Biochemist: The target is a Cro-like protein: MTFNVNRLKAERIAANMTQEEVAERLGKKRTWYAKKESGITNVGVDDLAAIASVLNVTDVSIFFTKNVPETQHLYKKE

The starting binder is an antibody Fv: VH: EVQLVQSGAEVKKPGESLKISCKGSGYIFIFYFIGWVRQMPGKGLEWMGMIFPVIDDTYYSEKFKVQVTISADKSISTAYLQWSSLKASDTAMYYCARSEDFFKIIYAYWGQGTLVTVSS VL: DIVMTQTPLSLSVTPGQPASISCRSSQSLLNSDGKNLLHWYLQKPGQSPQLLIYEASNRFSGVPDRFSGSGSGTDFTLKISRVEAEDVGVYYCMQTLQVPPTFGQGTKVEIK

Predicted structure:
């Protein structure tokens, strides 16, 4: 499975929030959040829990996709 | 504190079915892979497969793919390892283990093991 | 599958002396992010495995600093600077670069 950064962006936009507003609520810089949303840095478990709370997303399964080859899973998430 | 508690030891006969469990507590169960590892008597560790409970995504070693089924029940934070028809060669210790993060298959937390004995 | 080969398979050590365990993989374990996806576990007699070293060289929390991991690519080493009685058990390396993750055969460490 893979983490869908495009879905992360879509949920932020649906919540009517800027990247800066999300970052401020997390006590982070806008650039920290922007890197997560662009896929430059990985979204870890703690990151997702915090972001989902800010975006009022209760079903985190929406951020994951099935059908990605297992080799790509291990590569991409490192 | 993170804990993985496995179901108790089993004594079975060839041809019987079996489902053993691994209950996670002290963390958000659905966010972490649960892996299953076999250890035959006097032998080393063998990775069998894993499940990502959020989306019910499963991965198997080719050796075990048709021999076992891995599943989870998110409502009770429990992963399962299941055989439809046990063989004597299934006699082993079975461990469950939790990953550290998304896609980081680093097993820092292990269950206590479930001993399965299959004999006539 | 990536084959993991440990040497030696058995090691008898006088207390207080160093020990070294080698693990070789059939292909490079270096991930695209620069990390070597190779981990070391200890299984003490009658216990579940426990994590010692992750990503080749990082000690897991609570692991004594007499344990160290090194290596890159296909050749990895676990060192115990001064073996203690509690270090007895079987040591396994494990790769997680590819599915299926695979273990080495194990190295049994005993006190002489």
């Amino acid at each position: 499975m893979t983490f869908n950064v495009n879905r992360l962006k879509a949920e932020r936009i649906a919540a009517n929030m800027t990247q800066e507003e999300v970052a401020e609520r997390l006590g982070k810089k806008r650039t920290w959040y922007a890197k997560k949303e662009s896929g430059i840095t990985n979204v870890g478990v703690d990151d997702l829990a915090a972001i989902a709370s800010v975006l009022n997303v209760t079903d985190v399964s929406i951020f994951f996709t099935k059908n990605v080859p297992e080799t790509q899973h291990l590569y991409k998430k490192e | 504190e993170v804990q993985l508690v496995q179901s108790g030891a089993e004594v079975k006969k060839p041809g019987e079915s079996l489902k053993i469990s691994c209950k996670g507590s002290g963390y958000i169960f659905i966010f972490y892979f649960i892996g299953w590892v076999r250890q035959m008597p006097g032998k080393g560790l063998e990775w069998m497969g894993m499940i990502f409970p959020v989306i019910d995504d499963t991965y198997y070693s080719e050796k075990f793919k048709v021999q076992v089924t891995i599943s989870a029940d998110k409502s009770i934070s429990t992963a399962y390892l299941q055989w439809s028809s046990l063989k004597a060669s299934d006699t082993a210790m079975y461990y469950c283990a939790r990953s550290e993060d998304f896609f980081k298959i680093i097993y820092a937390y292990w269950g206590q093991g479930t001993l399965v004995t299959v004999s006539s | 599958d990536i084959v993991m080969t440990q040497t030696p398979l058995s090691l008898s050590v006088t207390p207080g002396q160093p020990a070294s365990i080698s693990c070789r993989s059939s292909q490079s374990l270096l991930n695209s992010d620069g990390k070597n996806l190779l981990h070391w576990y200890l299984q003490k007699p009658g216990q579940s495995p426990q994590l010692l070293i992750y990503e080749a060289s990082n000690r897991f929390s609570g692991v004594p600093d007499r344990f160290s991991g090194s290596g890159s690519g296909t050749d990895f080493t676990l060192k115990i600077s001064r073996v203690e009685a509690e270090d007895v058990g079987v040591y396994y390396c494990m790769q997680t670069l590819q599915v299926p993750p695979t273990f080495g055969q194990g190295t049994k460490v005993e006190i002489k």

Where do they meet?

Structural biologist: The heavy chain (HC) covers a hydrophobic patch around target Val45, Leu48, Val60 and Phe64, and hydrogen-bonds to target Met1, Val45 and Lys66. The light chain (LC) touches target Leu74 and Tyr75. Antibody residues carry HC or LC, numbered sequentially along each chain; unprefixed residues are the target's. All structures and binding changes are computed, with no measurement to confirm them.

Biochemist: What does the first step, HC Phe103Leu, do?

Structural biologist: Predicted binding is essentially unchanged. The ring in CDR-H3 rests against Met1 and Thr2, whereas leucine meets Asn42 and Gly44, apparently an even trade. The start remains the parent sequence, the best so far, on which the next mutation is made.

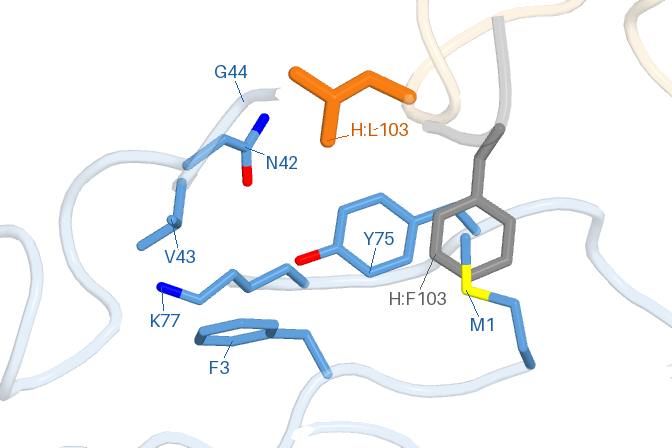
HC Phe103Leu near Met1, Asn42 and Gly44, with the old side chain gray, the new one orange and target residues blue. In every panel, a dashed line is a polar contact in that particular model; the text follows the consensus of the predictions, so the two can differ.

Biochemist: And HC Phe31Leu, in CDR-H1?

Structural biologist: It ranks higher and is carried forward. Both side chains touch Val45, but leucine contacts Phe64 where the ring contacted Val60. A smaller, branched group may fit this hydrophobic patch more comfortably.

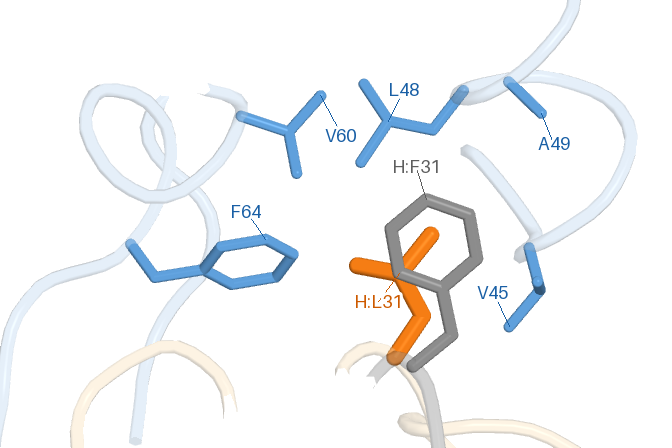
HC Phe31Leu beside target Val45, Val60 and Phe64.

Biochemist: What about HC Asp57Glu, in CDR-H2?

Structural biologist: Predicted binding is reduced. Glutamate keeps the hydrogen bond to the Met1 backbone and the Lys66 contact, and adds packing against Met1, but HC Leu31 loses Phe64. With the charge preserved, the extra length may be shifting the fit.

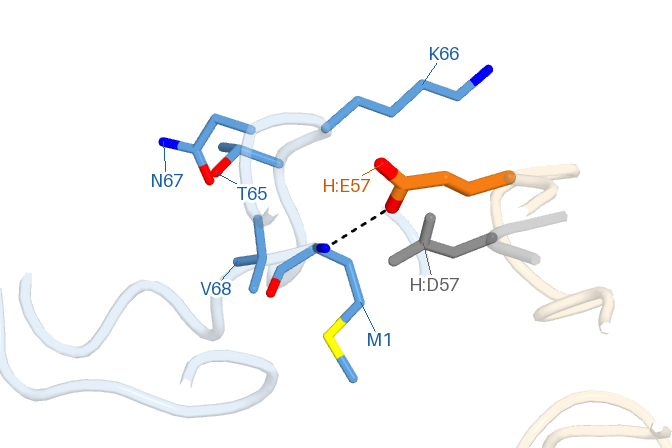
HC Asp57Glu with target Met1 and Lys66.

Biochemist: How does HC Phe33Leu fare?

Structural biologist: It ranks about level, so the parent sequence stays. Either side chain reaches Met1 from CDR-H1. HC Asp57 and HC Tyr59 lose their hydrogen bonds to Met1, perhaps offset by new packing, including HC Leu31 against Leu48.

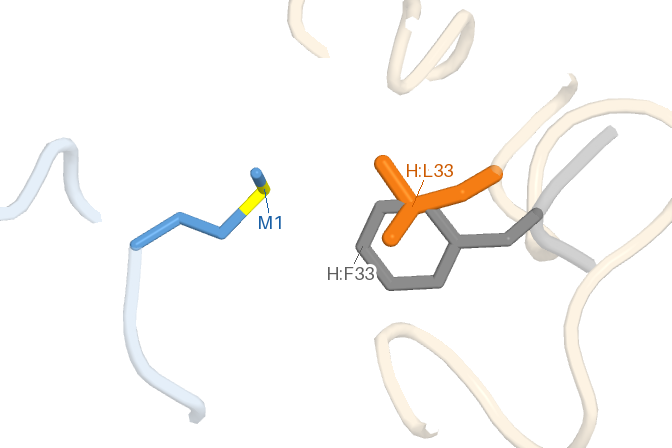
HC Phe33Leu next to target Met1.

Biochemist: What happens with HC Ile106Tyr?

Structural biologist: Predicted binding is greatly improved, and the mutation joins the parent sequence. Neither residue makes a persistent contact with the target, so the contacts don't explain the gain. Tyrosine might support the conformation of CDR-H3, but that is conjecture.

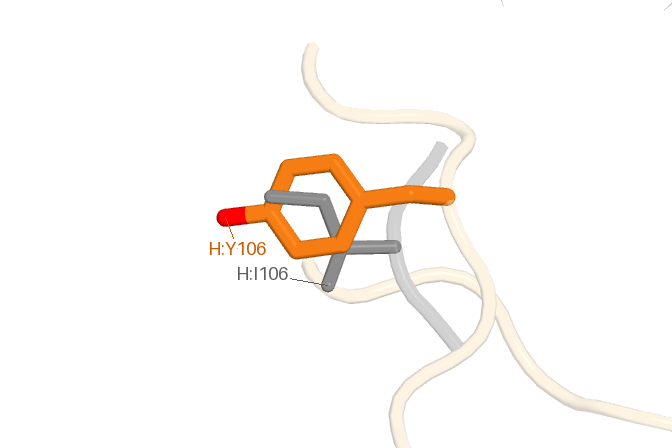
HC Ile106Tyr, with no target residue close enough to draw.

Biochemist: And removing a hydroxyl, with HC Tyr59Phe?

Structural biologist: The modelled interaction gets weaker. This CDR-H2 tyrosine hydrogen-bonds to the Met1 backbone, while phenylalanine only grazes Met1. The hydroxyl seems to provide a link that the ring alone cannot.

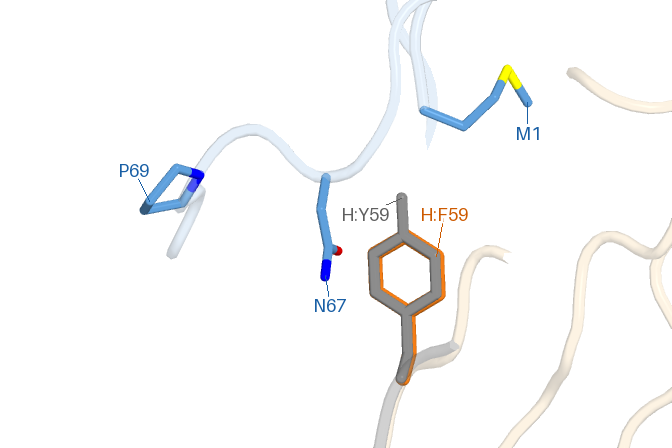
HC Tyr59Phe near target Met1, Asn67 and Pro69.

Biochemist: Suppose HC Leu31Phe comes together with HC Phe102Ile?

Structural biologist: The pair underperforms in silico. In CDR-H3, HC Phe102 contacts Met1, Phe3, Val43, Gly44, Val45 and Phe64; isoleucine gives up Met1, Phe3 and Val43. HC Phe31 trades Phe64 for Leu48 and undoes an earlier favorable mutation, so either change could contribute.

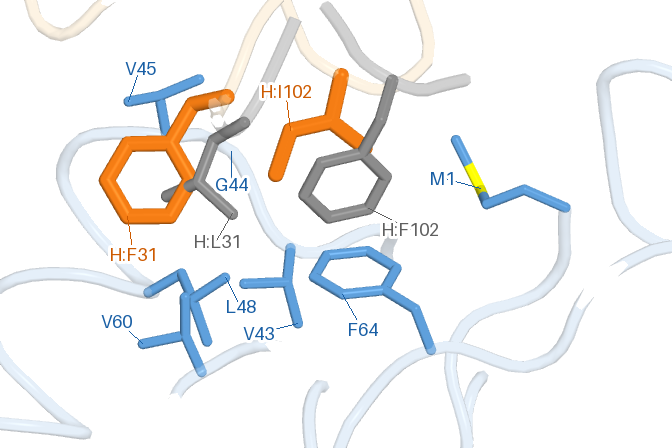
HC Phe102Ile and HC Leu31Phe around target Met1, Val45, Leu48 and Phe64.

Biochemist: What about HC Tyr59Val with HC Phe102Val?

Structural biologist: That ranks far lower. HC Val59 loses the Met1 hydrogen bond and has no lasting target contact, while HC Val102 retains only Met1 and Val45. Valine is probably too short to replace these aromatics, though the loss can't be divided between them.

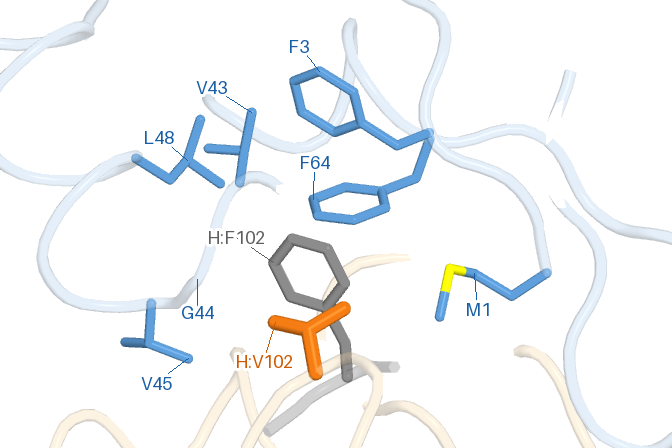
HC Phe102Val among target Met1, Phe3, Val45 and Phe64.

Biochemist: How does HC Tyr32Phe compare?

Structural biologist: It is inferior by the score. Both rings lie against Val45 from CDR-H1, although HC Phe102 loses Phe3. The tyrosine shows no hydrogen bond to the target, so any role for its hydroxyl may be indirect.

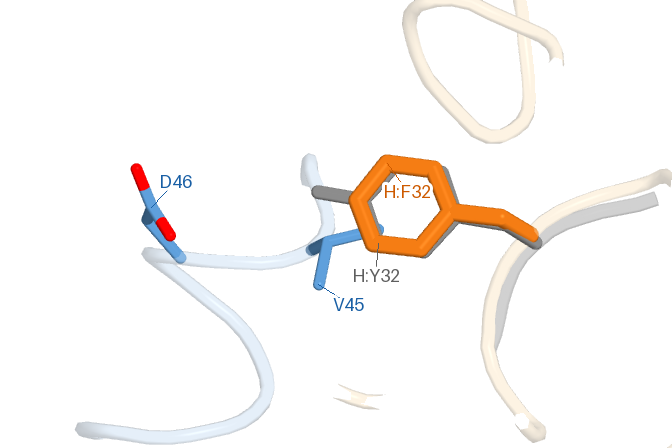
HC Tyr32Phe beside target Val45 and Asp46.

Biochemist: And HC Asp56Tyr plus HC Asp57Arg?

Structural biologist: Predicted binding is sharply reduced. The backbone hydrogen bond from HC Asp56 to Lys66 disappears, as do the bonds from HC Asp57 and HC Tyr59 to Met1. Neither new residue settles against the target. Replacing two acids with bulky groups, one positive, plausibly suits the neighborhood of a lysine poorly.

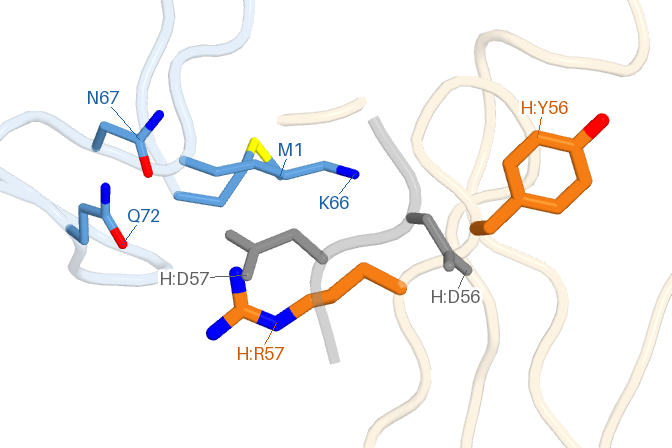
HC Asp56Tyr and HC Asp57Arg near target Met1, Lys66 and Asn67.

Biochemist: What does HC Asp57Tyr with HC Phe102Tyr give?

Structural biologist: A weaker modelled interaction. HC Tyr57 touches Met1 but loses the hydrogen bond and the Lys66 contact, and HC Asp56 and HC Tyr59 lose their bonds too. HC Tyr102 keeps most of the ring's packing and adds a hydrogen bond to the Val43 backbone. New contacts also form at Tyr75, without rescuing the pair.

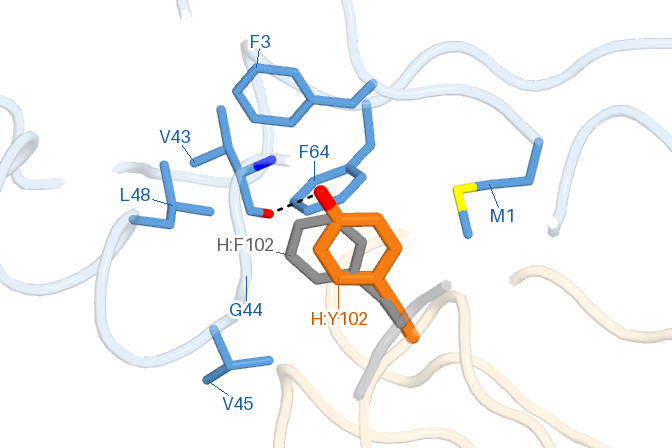
HC Phe102Tyr with target Phe3, Val43, Val45 and Phe64.

Biochemist: And HC Asp57Tyr alone?

Structural biologist: It ranks far below the parent sequence. Tyrosine again rests on Met1, and the same CDR-H2 hydrogen bonds vanish, suggesting that the short aspartate helps organize them. The milder loss in the previous step implies that HC Tyr102 partly compensates, at least in that background.

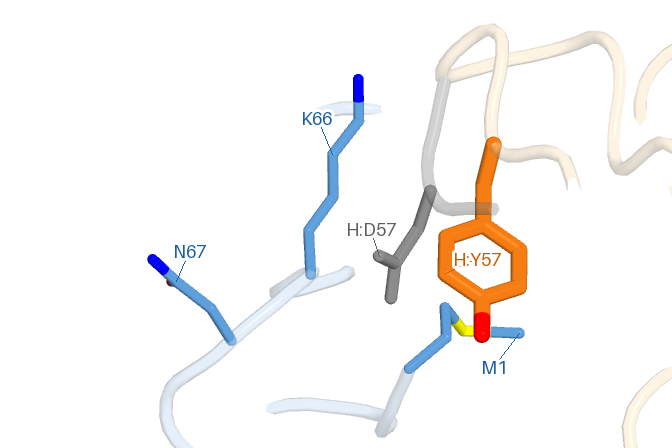
HC Asp57Tyr beside target Met1, Lys66 and Asn67.

Biochemist: What about HC Leu31Ser with HC Ile55Glu?

Structural biologist: They underperform by a wide margin in silico. In the parent sequence, HC Leu31 contacts Val45, Val60 and Phe64, and HC Ile55 in CDR-H2 contacts Met1, Ser61, Phe64 and Lys66. The variant can't be placed reliably, so its contacts are unknown. Polar groups probably cover the surface around Phe64 poorly, but neither mutation is isolated.

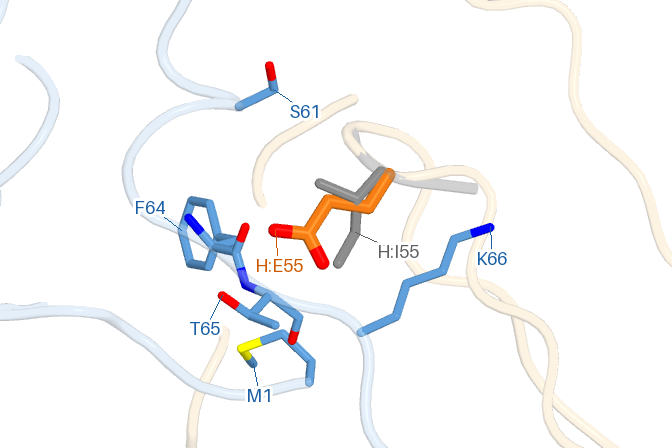
HC Ile55Glu, overlaid on the parent sequence's pose, near target Ser61, Phe64 and Lys66.

Biochemist: How do HC Phe33Tyr and LC Pro101Phe fare together?

Structural biologist: The modelled interaction gets stronger, and both enter the parent sequence. HC Tyr33 replaces packing against Met1 with a hydrogen bond to its backbone. In CDR-L3, LC Phe101 reaches Leu74, where proline had no stable contact. HC Tyr59 also gains Leu74, and LC Gln98 gains Gln72. Either mutation, or both, could be responsible.

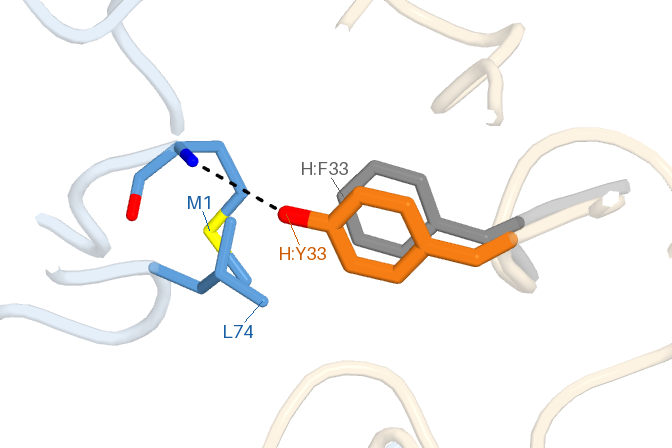
HC Phe33Tyr with target Met1 and Leu74.

Biochemist: What happens with HC Phe102Lys?

Structural biologist: Predicted binding is greatly reduced. The ring sits among Met1, Phe3, Val43, Gly44, Val45, Leu48, Phe64 and Tyr75, while lysine yields no trustworthy arrangement of the complex. Burying a charge in such nonpolar surroundings is likely to be costly.

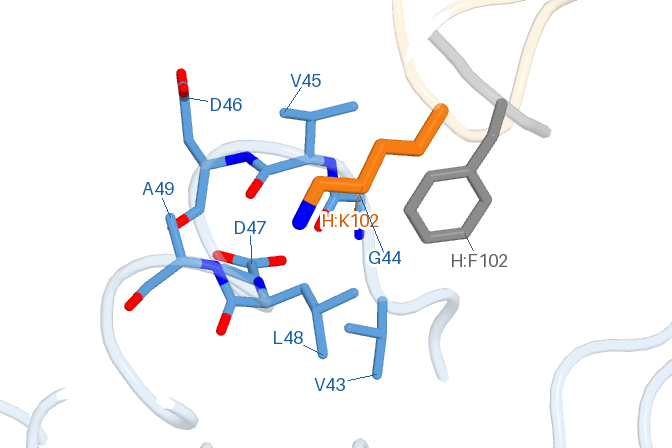
HC Phe102Lys, overlaid on the parent sequence's pose, near target Val43, Val45 and Leu48.

Biochemist: And LC Phe101Leu?

Structural biologist: The ranking hardly moves, and phenylalanine stays. Leucine merely brushes Leu74, against which the ring packed, so that close aromatic contact appears dispensable.

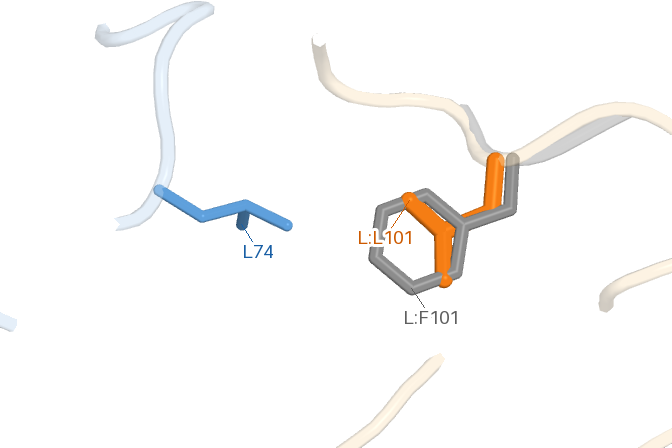
LC Phe101Leu next to target Leu74.

Biochemist: What does HC Tyr33Ile do?

Structural biologist: It ranks lower. Isoleucine touches Met1 but cannot supply the hydroxyl's hydrogen bond. HC Tyr59 also loses a bond to Asn67, and HC Phe102 loses Val43. Since leucine earlier matched phenylalanine here, the hydroxyl may matter more than the ring itself.

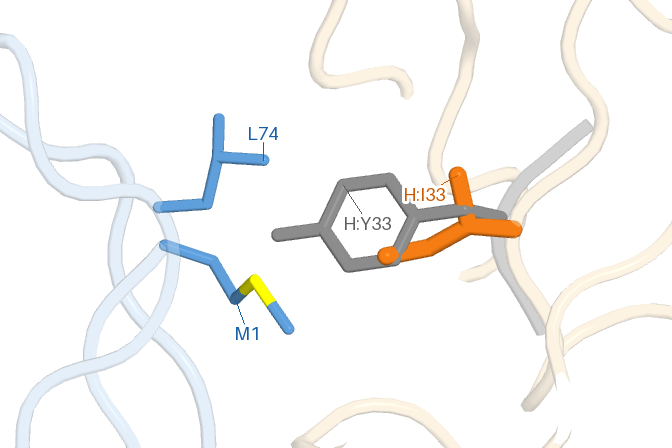
HC Tyr33Ile near target Met1 and Leu74.

Biochemist: Which design is best overall?

Structural biologist: The one with HC Phe31Leu, HC Phe33Tyr, HC Ile106Tyr and LC Pro101Phe. It ranks far above the start, and its interface is predicted with confidence: VH: EVQLVQSGAEVKKPGESLKISCKGSGYIFILYYIGWVRQMPGKGLEWMGMIFPVIDDTYYSEKFKVQVTISADKSISTAYLQWSSLKASDTAMYYCARSEDFFKIYYAYWGQGTLVTVSS VL: DIVMTQTPLSLSVTPGQPASISCRSSQSLLNSDGKNLLHWYLQKPGQSPQLLIYEASNRFSGVPDRFSGSGSGTDFTLKISRVEAEDVGVYYCMQTLQVPFTFGQGTKVEIK

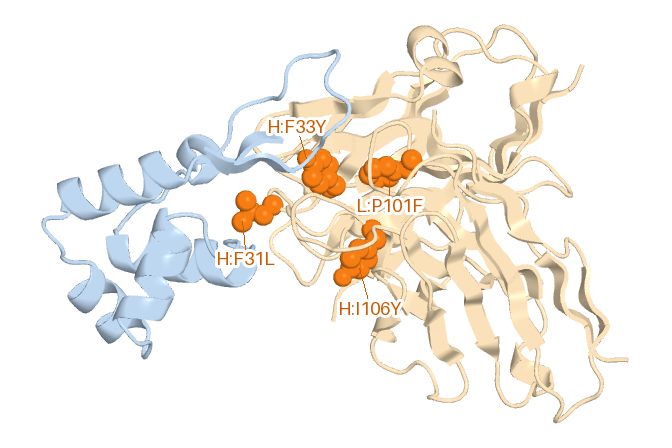
The final complex, with the target pale blue, the binder pale orange and side chains differing from the start as orange spheres.

Biochemist: So what does this target want from a binder?

Structural biologist: The predictions favor hydrophobic cover over Val45 and Phe64: an aromatic ring like HC Phe102, flanked by aliphatic HC Leu31 and HC Ile55. Around Met1 and Lys66, they favor well-placed hydrogen bonds from HC Tyr33, HC Tyr59, the short HC Asp57 and the backbone of HC Asp56. HC Tyr32 and especially HC Tyr106 are preferred for reasons the contacts leave open, while HC Phe103 and LC Phe101 tolerate leucine. The predictions argue against enlarging HC Asp57, stripping hydroxyls from the interface tyrosines, shrinking HC Phe102, or putting charged side chains in place of those covering the hydrophobic patch.